# A nanobody against a Bacillota putative Se/S carrier protein-like domain-containing protein

Target sequence: MKYTVVFHTQSGAIKFDSKMQKMKIPCLLQPVPRKLSSSCGICVRLTYAEDVKALMEPEIERIYRDVSSNEYELMYENE

Starting nanobody, numbered sequentially: EVQLLESGGGEVQPGGSLRLSCAASGFTFSERIMSWYRQAPGKQREWVSTIVISGYTSYAESVKGRFTISRDNAKNTLYLQMSSLRAEDTAVYYCATNDGPDYGGSDDGMAYWGQGTLVTVKP

In silico complex, binder last:
Amino acid sequence: MKYTVVFHTQSGAIKFDSKMQKMKIPCLLQPVPRKLSSSCGICVRLTYAEDVKALMEPEIERIYRDVSSNEYELMYENE
Amino acid sequence: EVQLLESGGGEVQPGGSLRLSCAASGFTFSERIMSWYRQAPGKQREWVSTIVISGYTSYAESVKGRFTISRDNAKNTLYLQMSSLRAEDTAVYYCATNDGPDYGGSDDGMAYWGQGTLVTVKP
Repeated sequence: MKYTVVFHTQSGAIKFDSKMQKMKIPCLLQPVPRKLSSSCGICVRLTYAEDVKALMEPEIERIYRDVSSNEYELMYENE
Repeated sequence: EVQLLESGGGEVQPGGSLRLSCAASGFTFSERIMSWYRQAPGKQREWVSTIVISGYTSYAESVKGRFTISRDNAKNTLYLQMSSLRAEDTAVYYCATNDGPDYGGSDDGMAYWGQGTLVTVKP
């Protein structure tokens, strides 16, 4: 499944991107898609076969599932 | 008043190198994420690379290991060093930035775009 993860801060996005790379989970840090917003303007897009809830961290603002190229389903949200 | 002006495009042989520049004005350059996108004839515009405020970089899989994004905050200039160029890298290359911490505006989260510079890699 493909997901888009948005973050409270750019440093949180960078840390997560680095962690995914070390775990060899396919991911890309890039600008947030126009249909979504985030506090810091960048996101990490990833492909993950298991329950994405296991990847939640305090620095994550929201996790979306990529339904299509311009459609996202909110999965998890930190307050 | 945000202005982005790309330069450095041209024709190159396969395996060759080019360096693109993007001169920026009308905003505080050092406080913005900066990106390169490209659009090949008949294709959708695609993301190429991003450099964030801290200098952390990210690349599309198709260009990893061949392209290097960098910025010079003293000169308000974004760069893309391209090497090992292939025919499929032929495209108009665009410099882009967001409109600040809150998003509006573009399909890829970028609000401002340059006019582009053409890179042609001969077959």

All structures, and all effects of substitutions on binding, were computed rather than measured.

## CDR2 and its neighbouring loops

The first design, V52I/Y103L/M110V, appeared neutral for predicted binding. In CDR2, valine 52 had touched target I42, and the longer isoleucine also reached target Q10 and I14. The pose shifted, and the CDR3 positions lost their packing on target G41 and P31, possibly cancelling a gain. The starting nanobody remained the template, the best design so far.

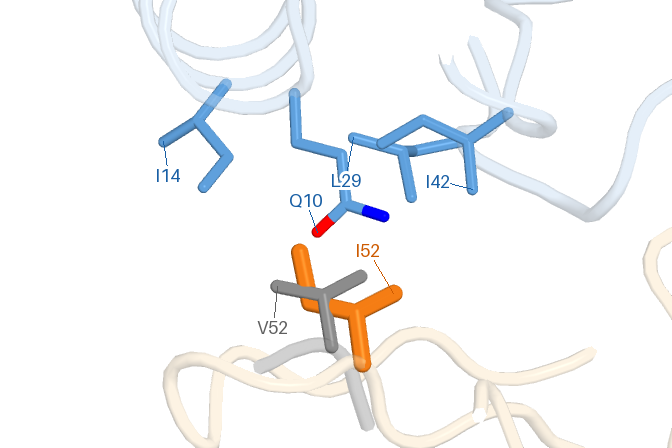
V52I, with the old side chain gray, the new one orange, and target Q10, I14, L29 and I42 blue. In every panel, a dashed line is a polar contact in that particular model; the description keeps to bonds found in a majority of the models.

With T50I/S58F/S106V introduced, predicted affinity fell sharply. The binder's small S58 had hydrogen-bonded to the backbone of target L29, which a phenylalanine side chain cannot do. No reliable pose emerged to test that explanation.

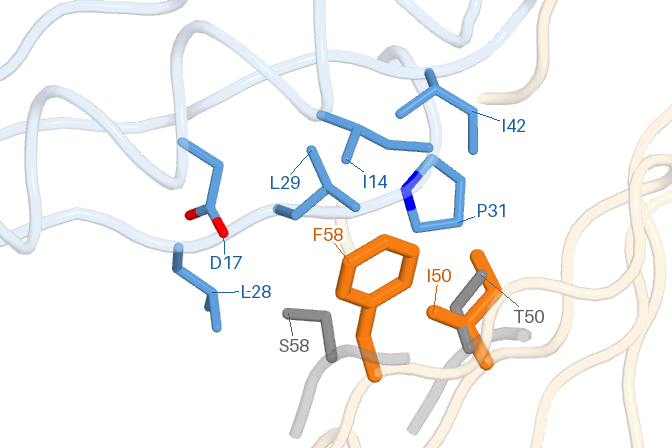
S58F and T50I near target L28, L29 and P31.

Making R32A/V52I sent predicted binding up, and this design became the template. I52 again spanned target Q10, I14 and I42, while a shift in pose brought binder I33 against target G41 and binder D108 against target N70. Position 32 in CDR1 made no lasting contact, so fuller hydrophobic packing at 52 was a plausible cause, though not an isolated one.

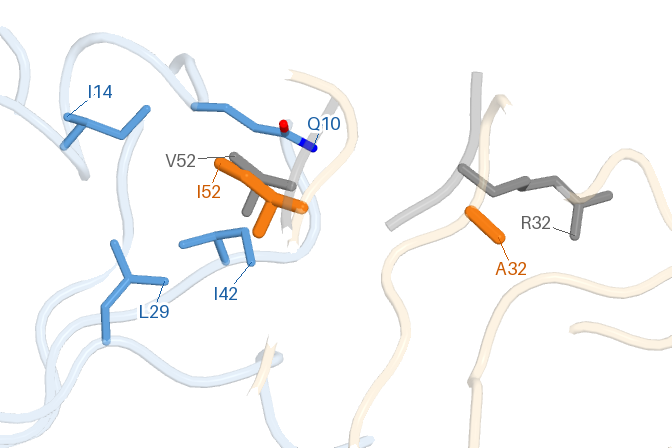
V52I and R32A with target Q10, I14 and I42.

Carrying I33A/D107P, the binder was severely impaired in predicted binding and could not be placed reliably. Alanine removed most of the CDR1 side chain that had covered target G41 and I42. Proline may also have distorted CDR3 beside target R34 and K35.

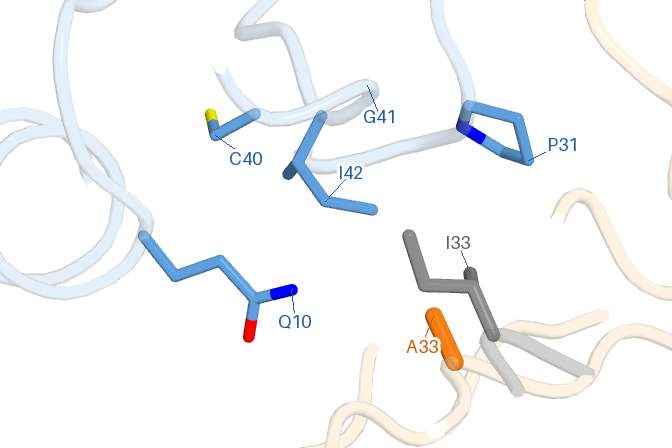
I33A near target Q10, G41 and I42.

Y56R/S58Y/G109D appeared to compromise modelled binding badly, leaving no dependable pose. Binder Y56 had rested on target I14 and L29 and hydrogen-bonded to target D17. Arginine could in principle pair with that aspartate but lacks the ring, and tyrosine at 58 may have crowded the target strand.

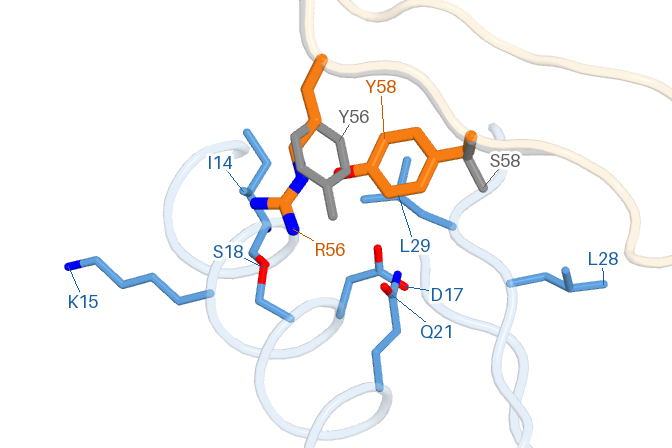
Y56R and S58Y laid onto the earlier pose, near target I14, D17 and L29.

With Y56F/D108S/A111F, computed affinity fell. F56 kept the ring against target I14 and L29 but, lacking a hydroxyl, lost the bond to target D17. The pose shifted, and position 108 gave up target K35 and N70, so either loss could have mattered.

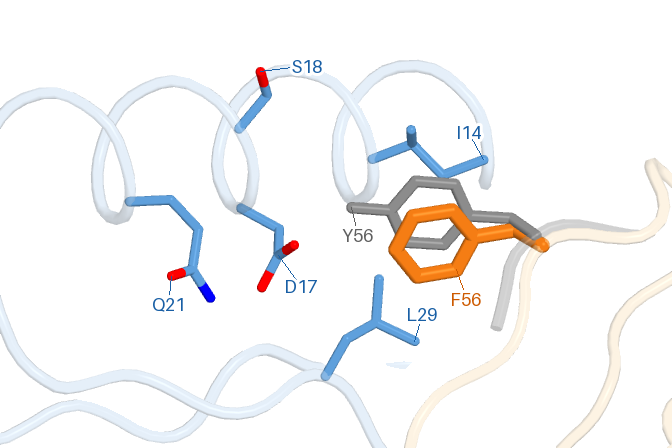
Y56F beside target I14, D17 and L29.

## CDR3 and the target loop around R34, alongside CDR2

When I52V/N98P/D107E was made, predicted binding went down. Valine withdrew from target Q10 and I14, keeping only target I42, and the pose moved. In CDR3, proline 98 lost asparagine's light contact with target P31, V32 and R34, while E107 still grazed target R34.

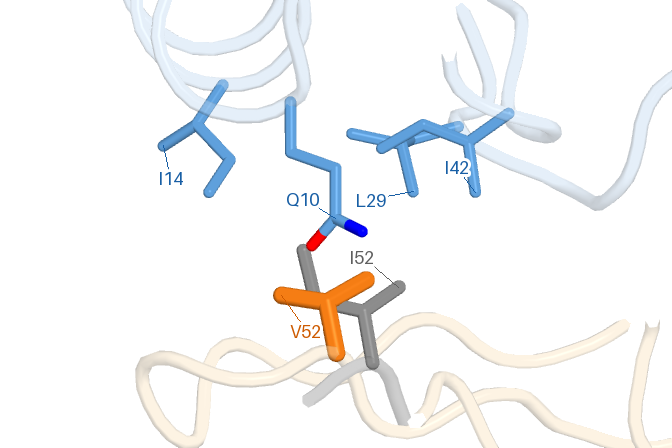
I52V among target Q10, I14, L29 and I42.

The design carrying S58G/D108P/G109R was impaired in predicted binding, and its pose was uncertain. Glycine removed the hydroxyl facing target L29, and proline replaced an aspartate that had lain against target K35 and N70. Arginine 109 may also have been repelled by target R34.

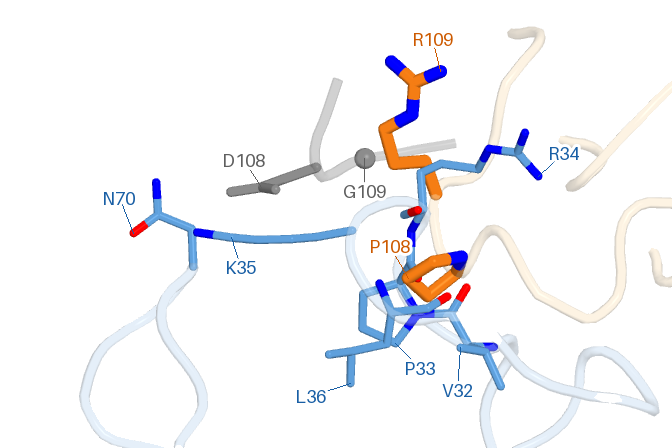
D108P and G109R laid onto the earlier pose, near target R34, K35 and N70.

A32G/I52V/M110F appeared to weaken modelled binding. Shortening residue 52 again cost contact with target Q10 and I14, and phenylalanine 110 did not take over methionine's packing on target P31. Position 32 stayed off the interface.

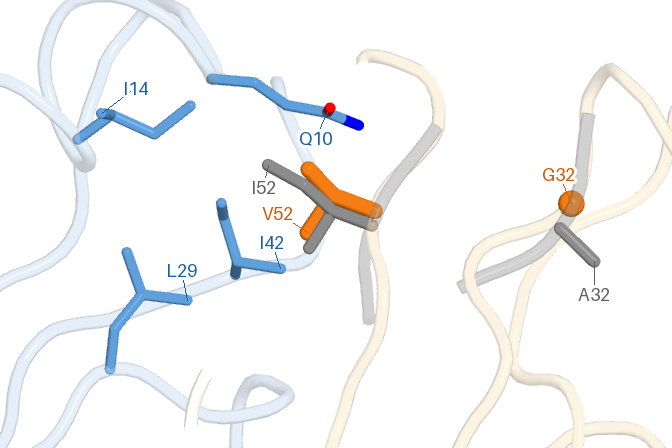
I52V and A32G with target Q10, I14 and I42.

With A32R/N98D/M110L introduced, predicted affinity dropped. Position 98 lost its light contacts, position 110 left target P31, and the pose shifted. R32 made no stable contact, so any effect of restoring it went unexplained.

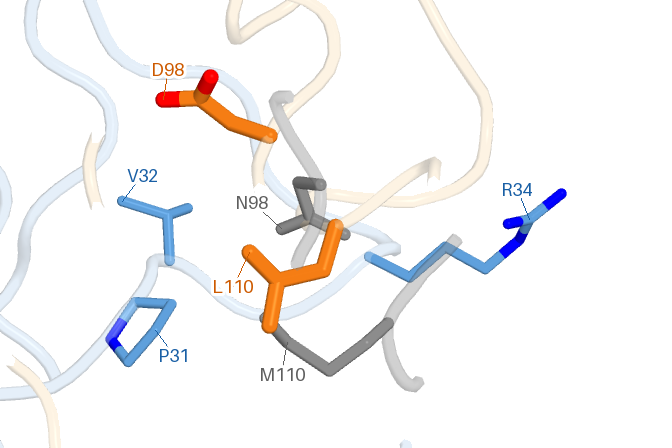
N98D and M110L near target P31, V32 and R34.

## CDR2 between the target helix and strand

Making Y56H/S58D/D107N sent predicted binding far down, with no trustworthy pose. Histidine offered less hydrophobic surface to target I14 and L29. Aspartate 58, unlike serine, could not donate a side-chain hydrogen bond, probably a poor match for the target backbone.

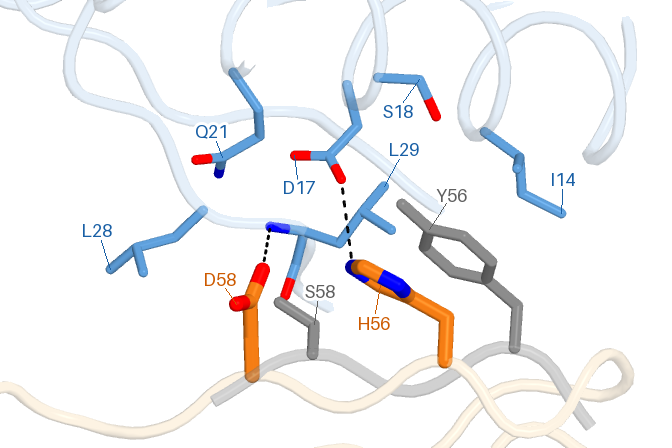
Y56H and S58D near target I14, D17 and L29.

Carrying Y56F/S58I, the binder was greatly impaired in computed binding. Y56F had earlier allowed a defined pose, whereas this design had none. That cast suspicion on the branched, nonpolar isoleucine, placed where serine had bonded to target L29.

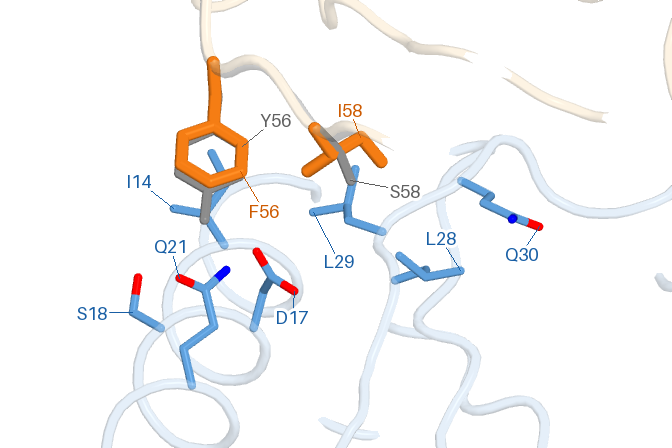
Y56F and S58I laid onto the earlier pose, near target D17, L28 and L29.

A32N/I52V/P101D appeared neutral in the predictions, and the template was kept. Valine again lost target Q10 and I14, while positions 32 and 101 had no steady contact before or after. The contacts did not explain this tolerance, but isoleucine at 52 was evidently not essential.

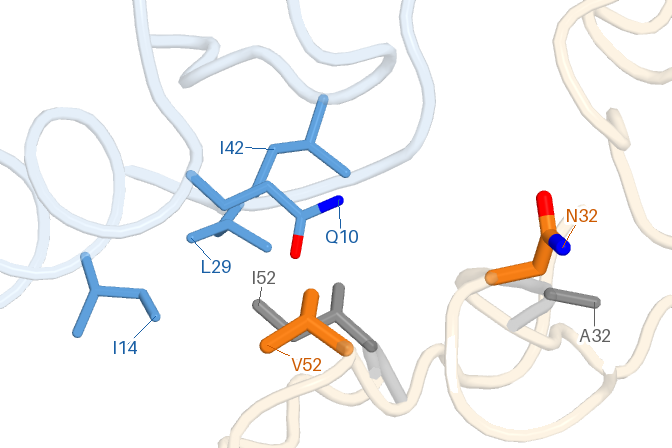
I52V and A32N with target Q10, I14 and I42.

With Y59E/N98S/D108F, expected affinity declined. Position 108 traded packing on target K35 and N70 for glancing contact with target residues 31 to 34, and serine 98 lost asparagine's faint contacts. Position 59 only brushed target L28 in either form.

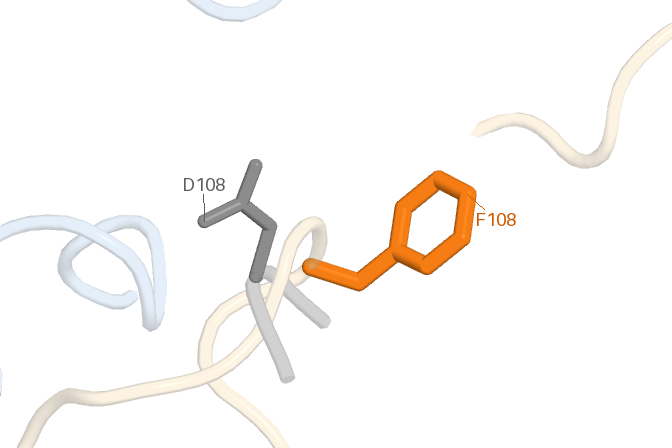
D108F, with the old binder laid onto the new pose and no target residue close enough to draw.

When Y56R/S58H/D107G was made, predicted binding plunged and no reliable pose remained. As with Y56R/S58Y/G109D, the ring on target I14 and L29 was gone and a bulky residue occupied position 58, suggesting the same disruption.

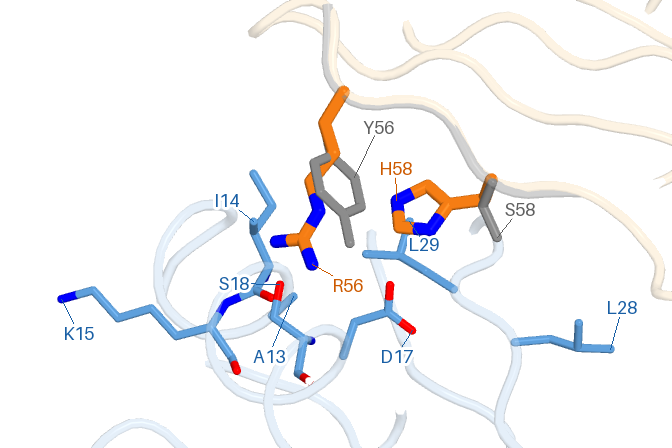
S58H and Y56R laid onto the earlier pose, near target I14, D17 and L29.

## Around target P31

The design carrying Y103R/M110W was heavily impaired in modelled binding and lacked a convincing pose. Tryptophan may have been too large for methionine's place on target P31. Arginine 103 also put positive charge where tyrosine had grazed target R34.

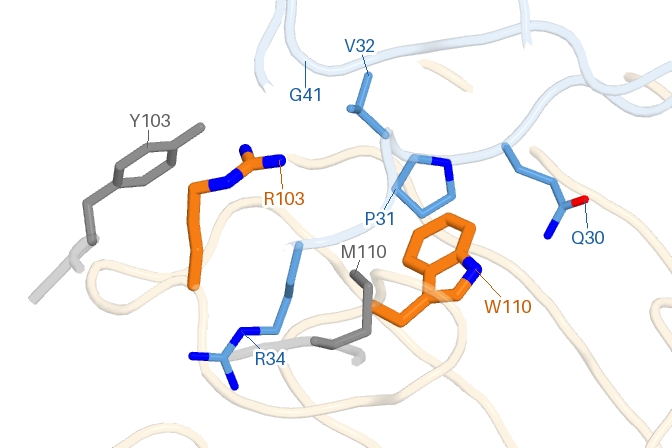
M110W and Y103R near target P31, R34 and G41.

T50W/I53L appeared to compromise predicted binding severely. The binder's compact T50 had sat against target P31, where an indole ring probably lacked room. Without a dependable pose, a contribution from reshaping residue 53, beside target Q10, could not be excluded.

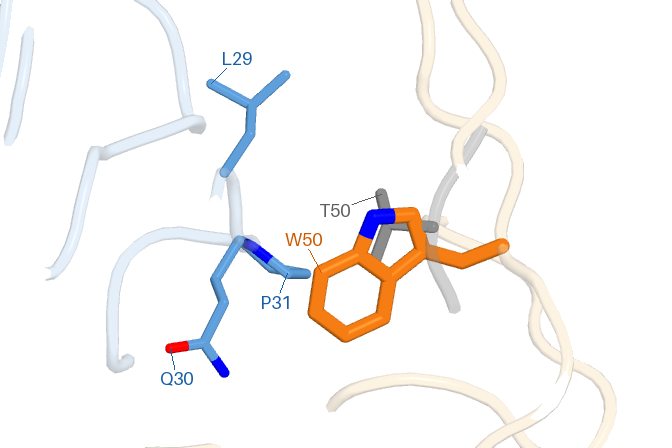
T50W beside target L29, Q30 and P31.

## The CDR2 tip and target I14

With S54I/D107E/M110V introduced, predicted affinity rose, giving a new template. Isoleucine 54 packed on target I14, which serine had only grazed. Binder I52 now reached target L29, the backbone of binder I53 bonded to target Q10, and framework W47 met target P31. E107 and V110 had no steady contacts, suggesting that closer seating of CDR2 outweighed losses in CDR3.

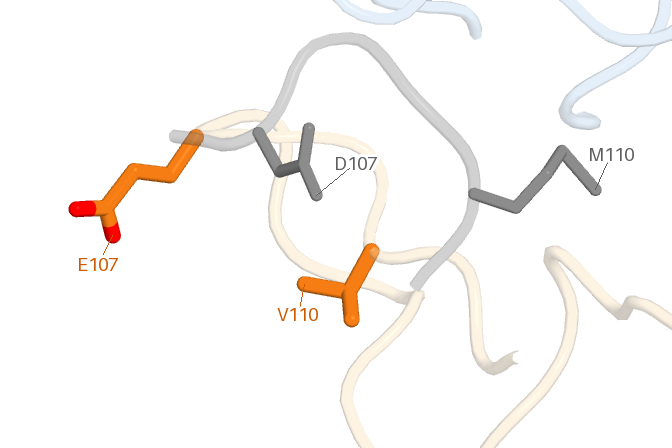
D107E and M110V, with the old binder laid onto the new pose and no target residue close enough to draw.

Making I54L/G55N/S106G sent predicted binding up again, and these substitutions were kept. Leucine 54 gave up the packing on target I14, and positions 55 and 106 stayed off the interface. The contacts did not explain the gain, though altered loop conformation was one possibility.

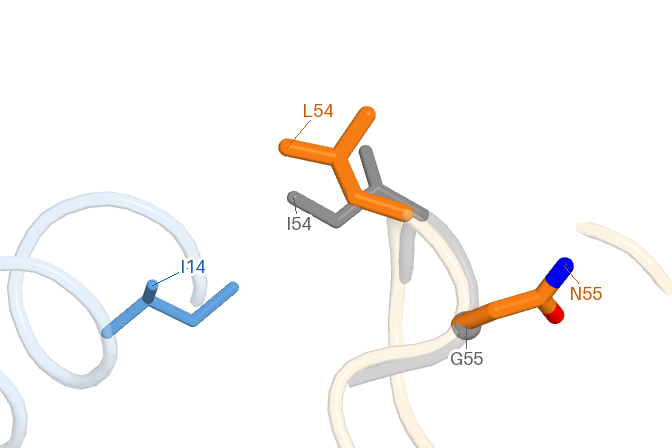
I54L and G55N near target I14.

## The whole interface

This last design was the best overall, with far better predicted binding than the start and a moderately confident interface. It carried R32A/V52I/S54L/G55N/S106G/D107E/M110V.

Final sequence: EVQLLESGGGEVQPGGSLRLSCAASGFTFSEAIMSWYRQAPGKQREWVSTIIILNYTSYAESVKGRFTISRDNAKNTLYLQMSSLRAEDTAVYYCATNDGPDYGGGEDGVAYWGQGTLVTVKP

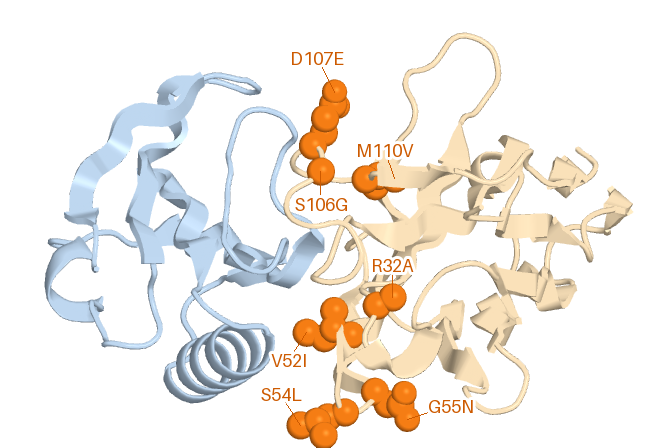
The final complex, with the target pale blue, the binder pale orange and side chains that differ from the start as orange spheres.

The predictions favored a hydrophobic patch centred on CDR2. Binder I52 covered target Q10, I14, L29 and I42, although valine was sometimes tolerated. Around it, binder I53 lay on the target helix, binder I33 on target Q10, G41 and I42, and framework W47 on target L28, Q30 and P31.

They also favored keeping the polar contacts: tyrosine at 56, with its ring on target I14 and L29 and hydrogen bonds to target D17 and S18; a small serine at 58, bonded to the backbone of target L29; and asparagine at 98, which finally bonded to the backbone of target G41. The binder backbone at 31 and 53 held target Q10.

The changes to avoid were larger residues at 50, alanine at 33, aromatics at 110, and replacement of Y56, S58 or N98, although each was tested only alongside other substitutions. CDR3 contacts with target R34 and N70 appeared dispensable. Overall, the predictions favored a snug fit between the target's helix and strand over a grip on the loop around its R34.